# A nanobody interface with a bacterial SHSP domain-containing protein

The target is an SHSP domain-containing protein from bacteria, possibly a single domain of it.

Target sequence: MRGDPLWWMWAEACEMLRRAERLERHFFVPAAAREQSGWEPPVDVLEANGRIAITVALPGVRREDVGLGIEDDVLVITGERRPPRGLATARLVRMEIPFGRFVRRIRLPPGSWRLLHTEYADGCLSIVMERL

Starting nanobody sequence: DVQLQASGGGSVQAGGSLRLSCVASQNIAGFINLGWYRQVPGSQRERVALIFVGELDYAGSVEGRFTISRDNAKNSIYLQMNNLKPEDSAVYYCRAKSARTYWGQGTQVTVSS

Predicted starting complex, target first:
Amino acid sequence: MRGDPLWWMWAEACEMLRRAERLERHFFVPAAAREQSGWEPPVDVLEANGRIAITVALPGVRREDVGLGIEDDVLVITGERRPPRGLATARLVRMEIPFGRFVRRIRLPPGSWRLLHTEYADGCLSIVMERL
Amino acid sequence: DVQLQASGGGSVQAGGSLRLSCVASQNIAGFINLGWYRQVPGSQRERVALIFVGELDYAGSVEGRFTISRDNAKNSIYLQMNNLKPEDSAVYYCRAKSARTYWGQGTQVTVSS
């Protein structure tokens, strides 16, 4: 017997987190392979029912500055976030949101996939891929 | 690489119409970001119209007068320009964006009073 119910809940939560980390590593190109250009937007990747849902955080990025392509089995999100307004007339205190050119590469799992849906809203690019 | 060939420019009287065409050398069905830009001498190239993720987006100065569309079977992007004004005079460029950005060579539009 594993112990009291609270311990079981903690163990299950930890396993869910480890599972999510394994999925993240499975879907993403290593950081060293991504060092050749720009900043890398954060992403969430979820998989269920033969579909992969990807959310890419592109705060303040204009629609015209967003590109999406597929190179082999890798989704490539590219573009540019323009410099913050007022930078020339203000003292920089903290800057954590990168600007300039960006590239994010996301490797799809083995198999055949098609683009089912894309949406750009609330500073996020949403992509749904469906397994054939 | 995708090569883009823009055409359909010309001279027209104010209030007139023109239809610009942009033919791609390859299949563009998978592109989520297609558009038309324009540039007057001495200014930066500016967005006129986009097809982005299936939604149409227009510069405020052309909304209601210009219509962007695509024909995937012909690998083409179009800009229907109605009720043209002298301030619409510019070189118009088509653009396709994937992992890379591709530009057409431009077509001149001149609107006379």

All structures and outcomes described here are computed predictions, and none comes from an experiment.

## The target's R63 loop and nearby strands

The first variant carries L50D in the binder's CDR2 (residues are numbered sequentially along each chain). In the starting design, which serves as the first parent, L50 rests against target loop residues R63 and E64. The variant scores far below the parent and is discarded. It yields no reliable pose, but aspartate plausibly removes useful nonpolar surface while placing a negative charge beside E64.

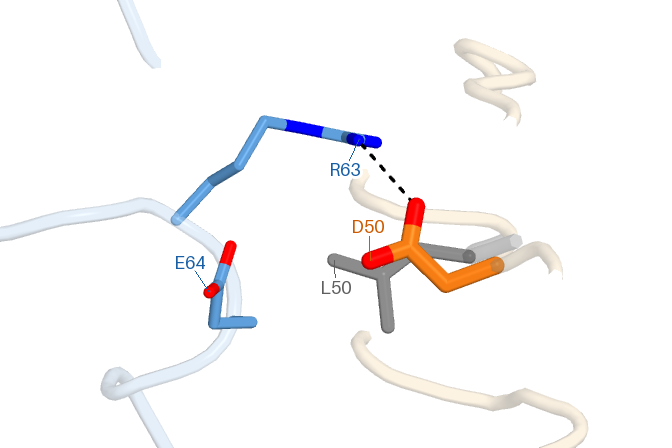
Binder mutation L50D beside target R63 and E64, with the old side chain in gray, the new one in orange and target residues in blue. Dashes in these pictures mark polar contacts in a single prediction; some don't hold up in repeat predictions, and the text doesn't count them.

In CDR3, A99P replaces an alanine that touches target V76 and hydrogen-bonds through its backbone to target T78. The predicted effect is negative, so alanine stays. Proline preserves both interactions and also reaches target G69, which leaves the decline unexplained by the contacts.

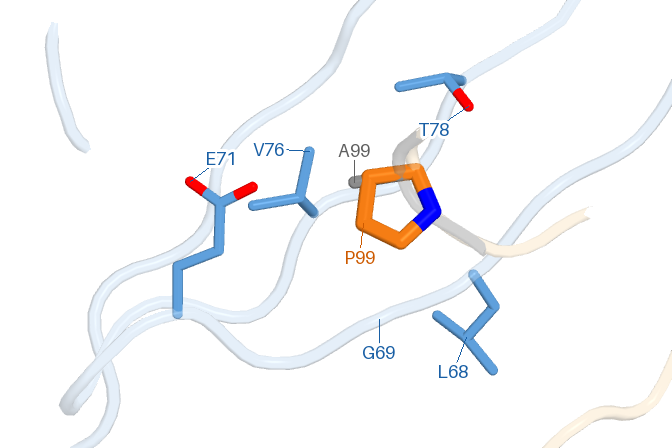
Binder mutation A99P with target L68, G69, E71, V76 and T78.

The next variant combines N33F in CDR1 with R95H in CDR3. Both original residues hydrogen-bond to the target's backbone, N33 at R63 and V66, and R95 at E64. The pair scores far below the parent and is dropped. No dependable pose emerges. Phenylalanine cannot make asparagine's side-chain hydrogen bonds, and histidine lacks arginine's reach, so either mutation or both could be responsible.

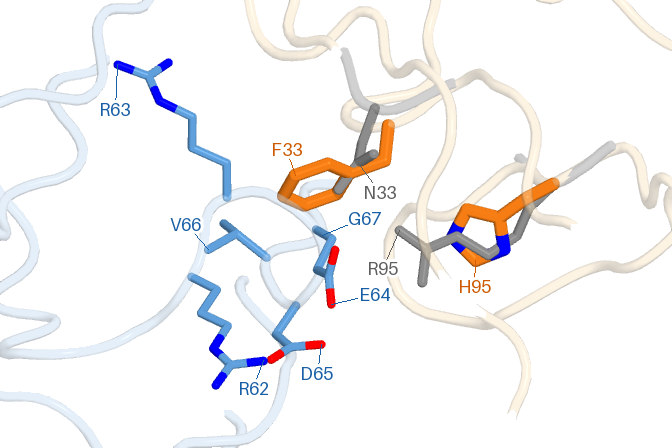
The N33F and R95H variant laid onto the parent's pose, with target residues R62 through G67.

## CDR3 along the target's L68 strand

S98T adds a methyl group to a binder serine whose backbone hydrogen-bonds to target T78. This variant scores above the parent and takes its place. T98 keeps that bond and gains a backbone-to-backbone hydrogen bond with target L68. Threonine branches at its beta carbon and favors extended conformations, so it may hold CDR3 in a shape suited to pairing with the target strand.

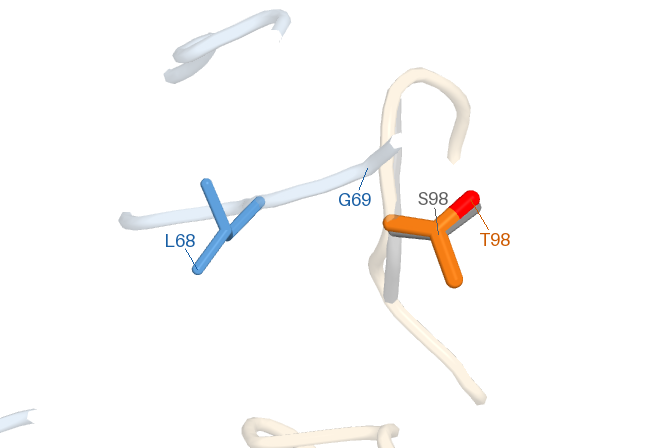
Binder mutation S98T next to target L68 and G69.

One position earlier, K97N shortens a lysine that lies across target D65, V66 and G67. The predicted effect is negative, and lysine is retained. Asparagine hydrogen-bonds to the backbone of V66, but the lysine's packing disappears, as does the bond from binder A99 to target T78. A new polar contact seems insufficient to replace a long side chain lying along this surface.

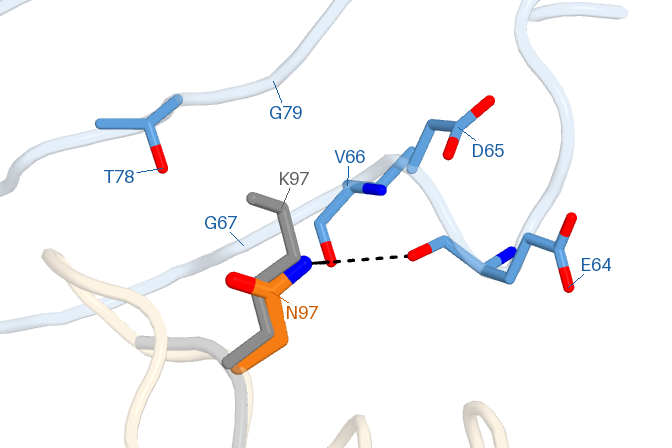
Binder mutation K97N with target E64 through G67, T78 and G79.

T98I exchanges the recently introduced threonine, whose backbone bonds to target L68 and T78, for another beta-branched residue. The variant scores below the parent, which keeps T98. Isoleucine maintains the bond to T78 but loses the pairing with L68, and binder A99 loses its own bond to T78. Branching alone therefore appears inadequate, and threonine's smaller size or hydroxyl group may also matter.

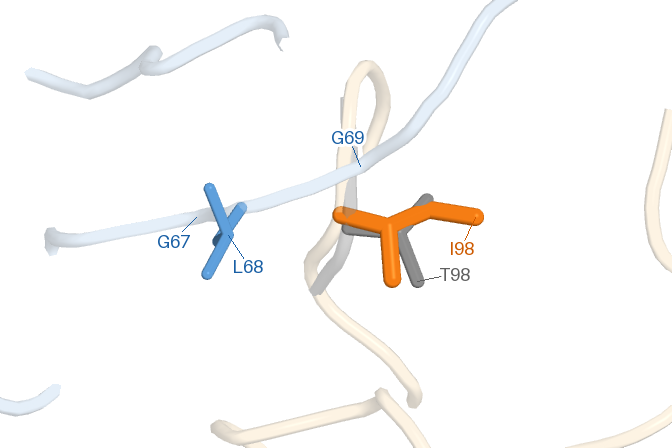
Binder mutation T98I beside target G67, L68 and G69.

## CDR2 between target R63 and Y120

L50E and F52L alter CDR2 together. In the parent, L50 contacts target R63 and E64, while F52 sits against target R63, V66 and Y120. The predicted effect is strongly negative, and neither mutation is kept. The binder cannot be placed with confidence. As with L50D, an acid near target E64 may be unfavorable, although loss of the aromatic ring at position 52 could also contribute.

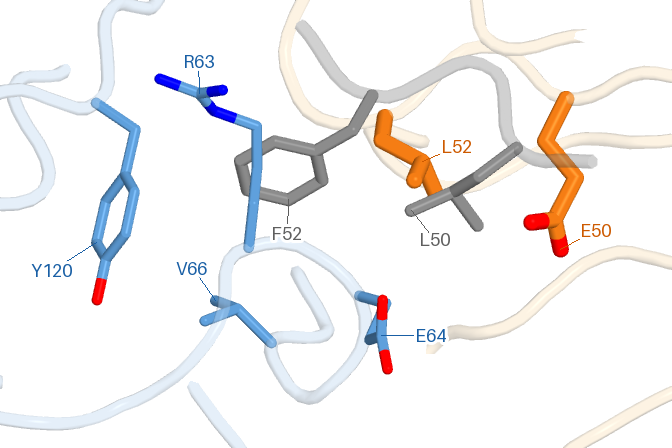
Binder mutations L50E and F52L with target R63, E64, V66 and Y120.

V53I enlarges a binder valine that touches target strand residues T118 and E119. The predicted effect is positive, and the new parent carries both S98T and V53I. Isoleucine retains the valine's contacts and extends to target Y120. Its extra carbon probably fills space beside the tyrosine, which the neighbouring binder residue F52 also touches.

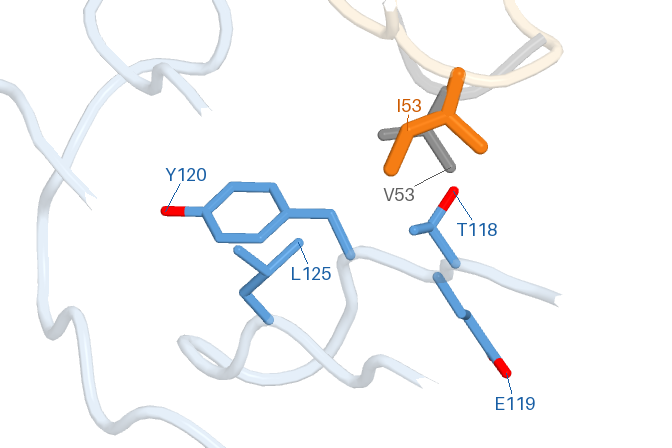
Binder mutation V53I with target T118, E119, Y120 and L125.

Another variant pairs E55L with R95Y. Binder E55 forms a salt bridge with target R63, and binder R95 donates a hydrogen bond to the backbone of target E64. Scoring far below the parent, the variant is set aside. It has no trustworthy pose. Leucine cannot form a salt bridge and tyrosine is unlikely to reproduce arginine's bonding geometry, but the two costs cannot be separated.

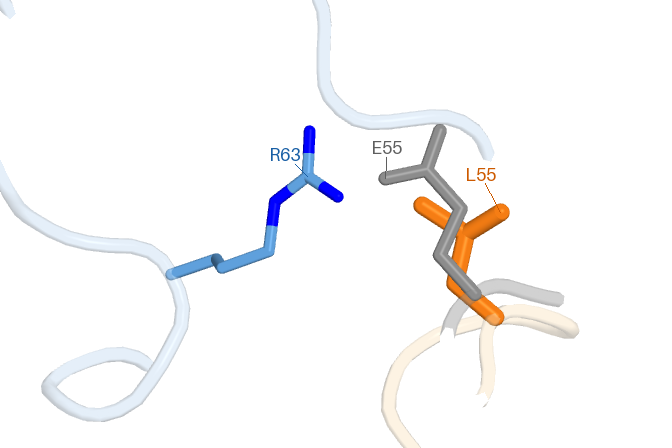
Binder mutation E55L beside target R63.

## The CDRs around the target's R63–G69 segment

K97Q returns to the CDR3 lysine that spans target D65, V66 and G67. It scores far below the parent, so lysine again stays. Glutamine still touches V66 and G67 but no longer D65, and binder T98 loses its backbone pairing with target L68. Both amides tried here remove a positive charge near the acidic D65 and disturb a neighbour's hydrogen bond, suggesting that lysine's charge and length help position CDR3.

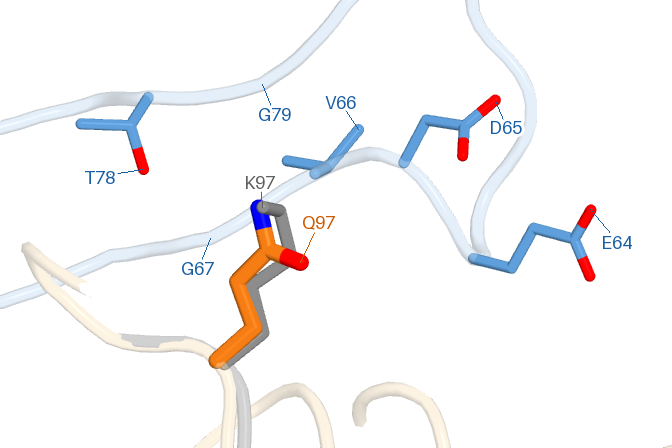
Binder mutation K97Q with target E64 through G67, T78 and G79.

L56P changes a CDR2 leucine that has no persistent contact with the target. The predicted effect is roughly neutral, and the parent is unchanged. Proline makes no lasting contact either, which is consistent with a position that contributes little to the interface.

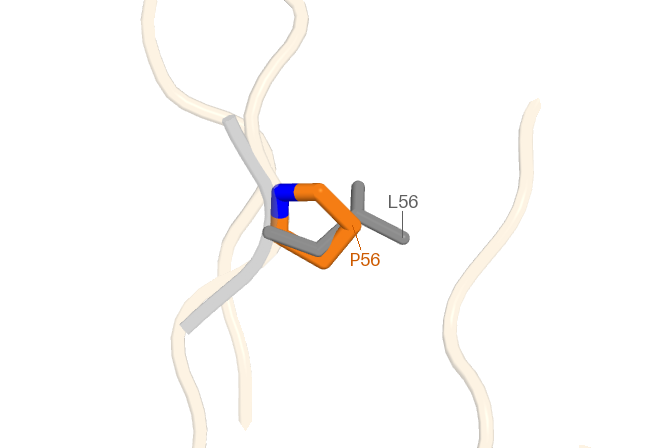
Binder mutation L56P, with no target residue near enough to be drawn.

N33S and L50Y are introduced together. In the current parent, binder N33 hydrogen-bonds to the backbone of target R63, E64 and V66, and binder L50 leans on R63 and E64. The variant scores far below the parent and is not carried forward. Serine only grazes V66, while tyrosine contacts E64 but not R63. Serine may be too short to reach the loop backbone and tyrosine too bulky to sit as leucine does, though neither is tested alone.

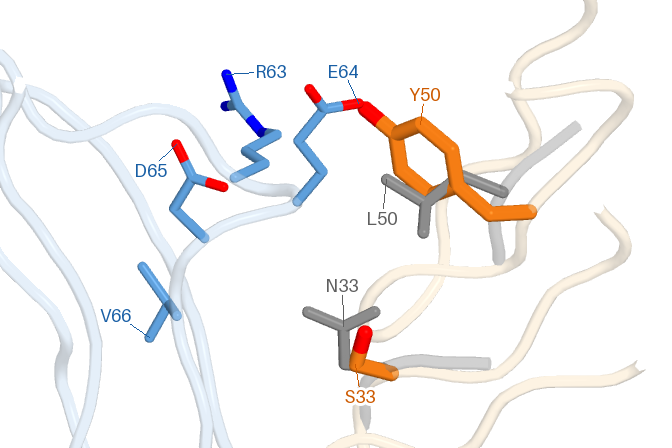
Binder mutations N33S and L50Y with target R63, E64, D65 and V66.

A99P now recurs in a parent containing T98 and I53, where the alanine touches target E71 and V76. Its predicted effect is again negative, and alanine remains. Proline contacts target L68, G69 and V76 and bonds through its backbone to target T78, but binder T98 loses its bonds to L68 and T78. The rigid ring may constrain CDR3 unfavorably in both backgrounds, although lost bonds are evident only in this one.

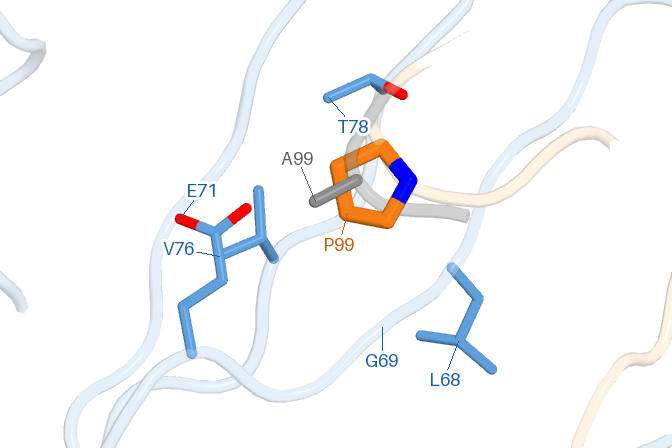
Binder mutation A99P in the later parent, with target L68, G69, E71, V76 and T78.

L50K with F52V revisits the binder leucine that touches target R63 and E64 and the phenylalanine that touches target R63, V66 and Y120. The predicted effect is large and negative, so the parent stands. K50 forms a salt bridge with E64, while V52 contacts R63 and E64 and no longer reaches V66 or Y120.

Other contacts rearrange as well. Binder I32 meets target G67, and binder I53 gains packing and a backbone hydrogen bond with target R63. Meanwhile, binder R47 loses its salt bridge with target E64, and binder N33 and R95 lose their bonds to the target backbone at R63 and E64, respectively. The two mutations together appear to shift the binder on the loop, with new contacts that do not compensate for those displaced.

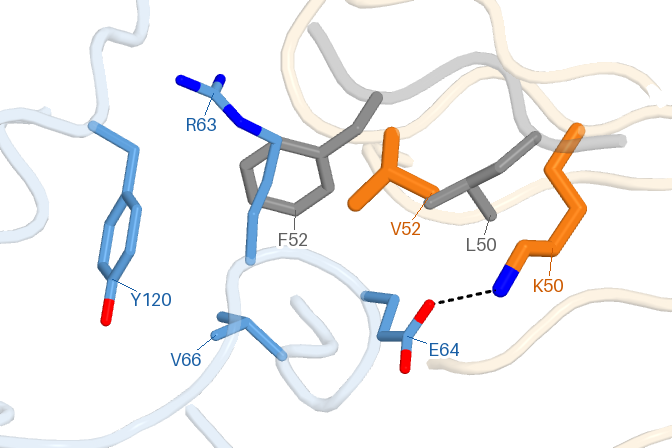
Binder mutations L50K and F52V with target R63, E64, V66 and Y120.

## CDR1 and the flank of CDR2

G30N and D57E change a CDR1 glycine that only brushes target L115 and a CDR2 aspartate with no stable target contact. The variant scores above the parent, and both mutations are carried forward. N30 now lies against L115, and E57 forms a salt bridge with target R63. Asparagine supplies a side chain where there was none, and glutamate's extra methylene probably brings its charge within reach of the arginine. The gain may come from either or both.

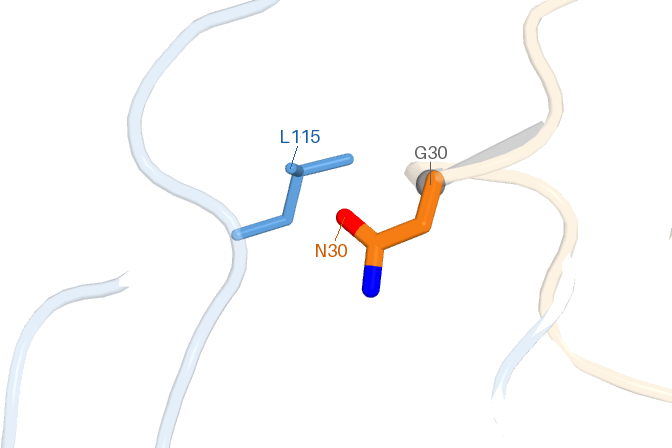
Binder mutation G30N beside target L115.

N33K replaces the CDR1 asparagine that hydrogen-bonds to the backbone of target R63, E64 and V66. It scores far below the parent and is rejected. With no reliable pose, the cause can only be inferred: a long, charged side chain probably cannot match the fit of a compact amide against the loop. Unlike the earlier paired mutations, this variant isolates position 33 as sensitive in its own right.

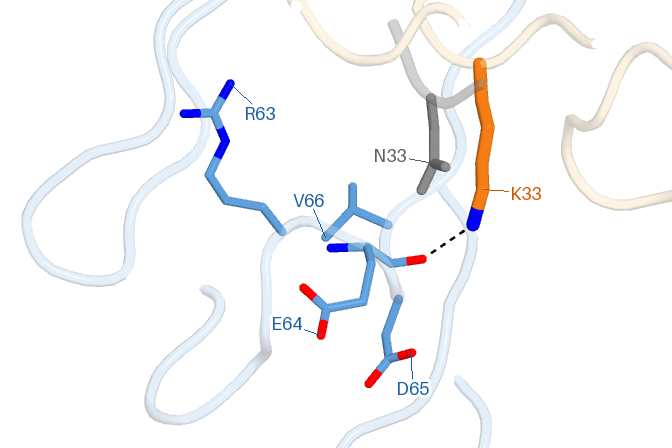
Binder mutation N33K with target R63, E64, D65 and V66.

## The assembled interface

The best design carries G30N, V53I, D57E and S98T. It scores far above the starting nanobody, and its interface is predicted with confidence.

Final sequence: DVQLQASGGGSVQAGGSLRLSCVASQNIANFINLGWYRQVPGSQRERVALIFIGELEYAGSVEGRFTISRDNAKNSIYLQMNNLKPEDSAVYYCRAKTARTYWGQGTQVTVSS

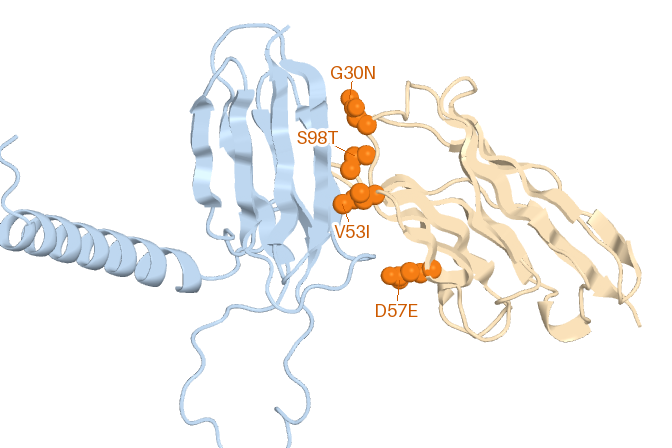
The final complex, with the target in pale blue, the binder in pale orange and side chains that differ from the start as orange spheres.

The predictions favor a binder that surrounds the target's R63–D65 loop with complementary polar groups. On the binder, N33 and R95 hydrogen-bond to the loop's backbone, and the acids E55 and E57 pair with target R63. Framework residues R47 and Y37 meet target E64 with a salt bridge and a hydrogen bond, though neither is varied here. Binder position 50 favors leucine, as every variant with a charge or an aromatic ring there scores far lower, although only aspartate is tested alone.

Along the target's strands, the predictions favor close packing and backbone pairing. The binder's aromatic F52 and aliphatic I53 converge on target Y120, its I32 covers target L68 and T118, and its N30 rests on target L115. In CDR3, the preferred arrangement is a long, positive K97 over target D65 to G67, a threonine at 98 paired with the backbone of target L68, and a small alanine at 99 against target V76.

The changes to avoid in the binder, according to these predictions, are replacement of N33, an acid at 50, an amide at 97, isoleucine at 98 and proline at 99. Replacing F52, E55 or R95 also looks costly, though that evidence comes only from paired mutations. The favored changes are modest extensions of side chains that add contact while preserving the existing hydrogen bonds and salt bridges.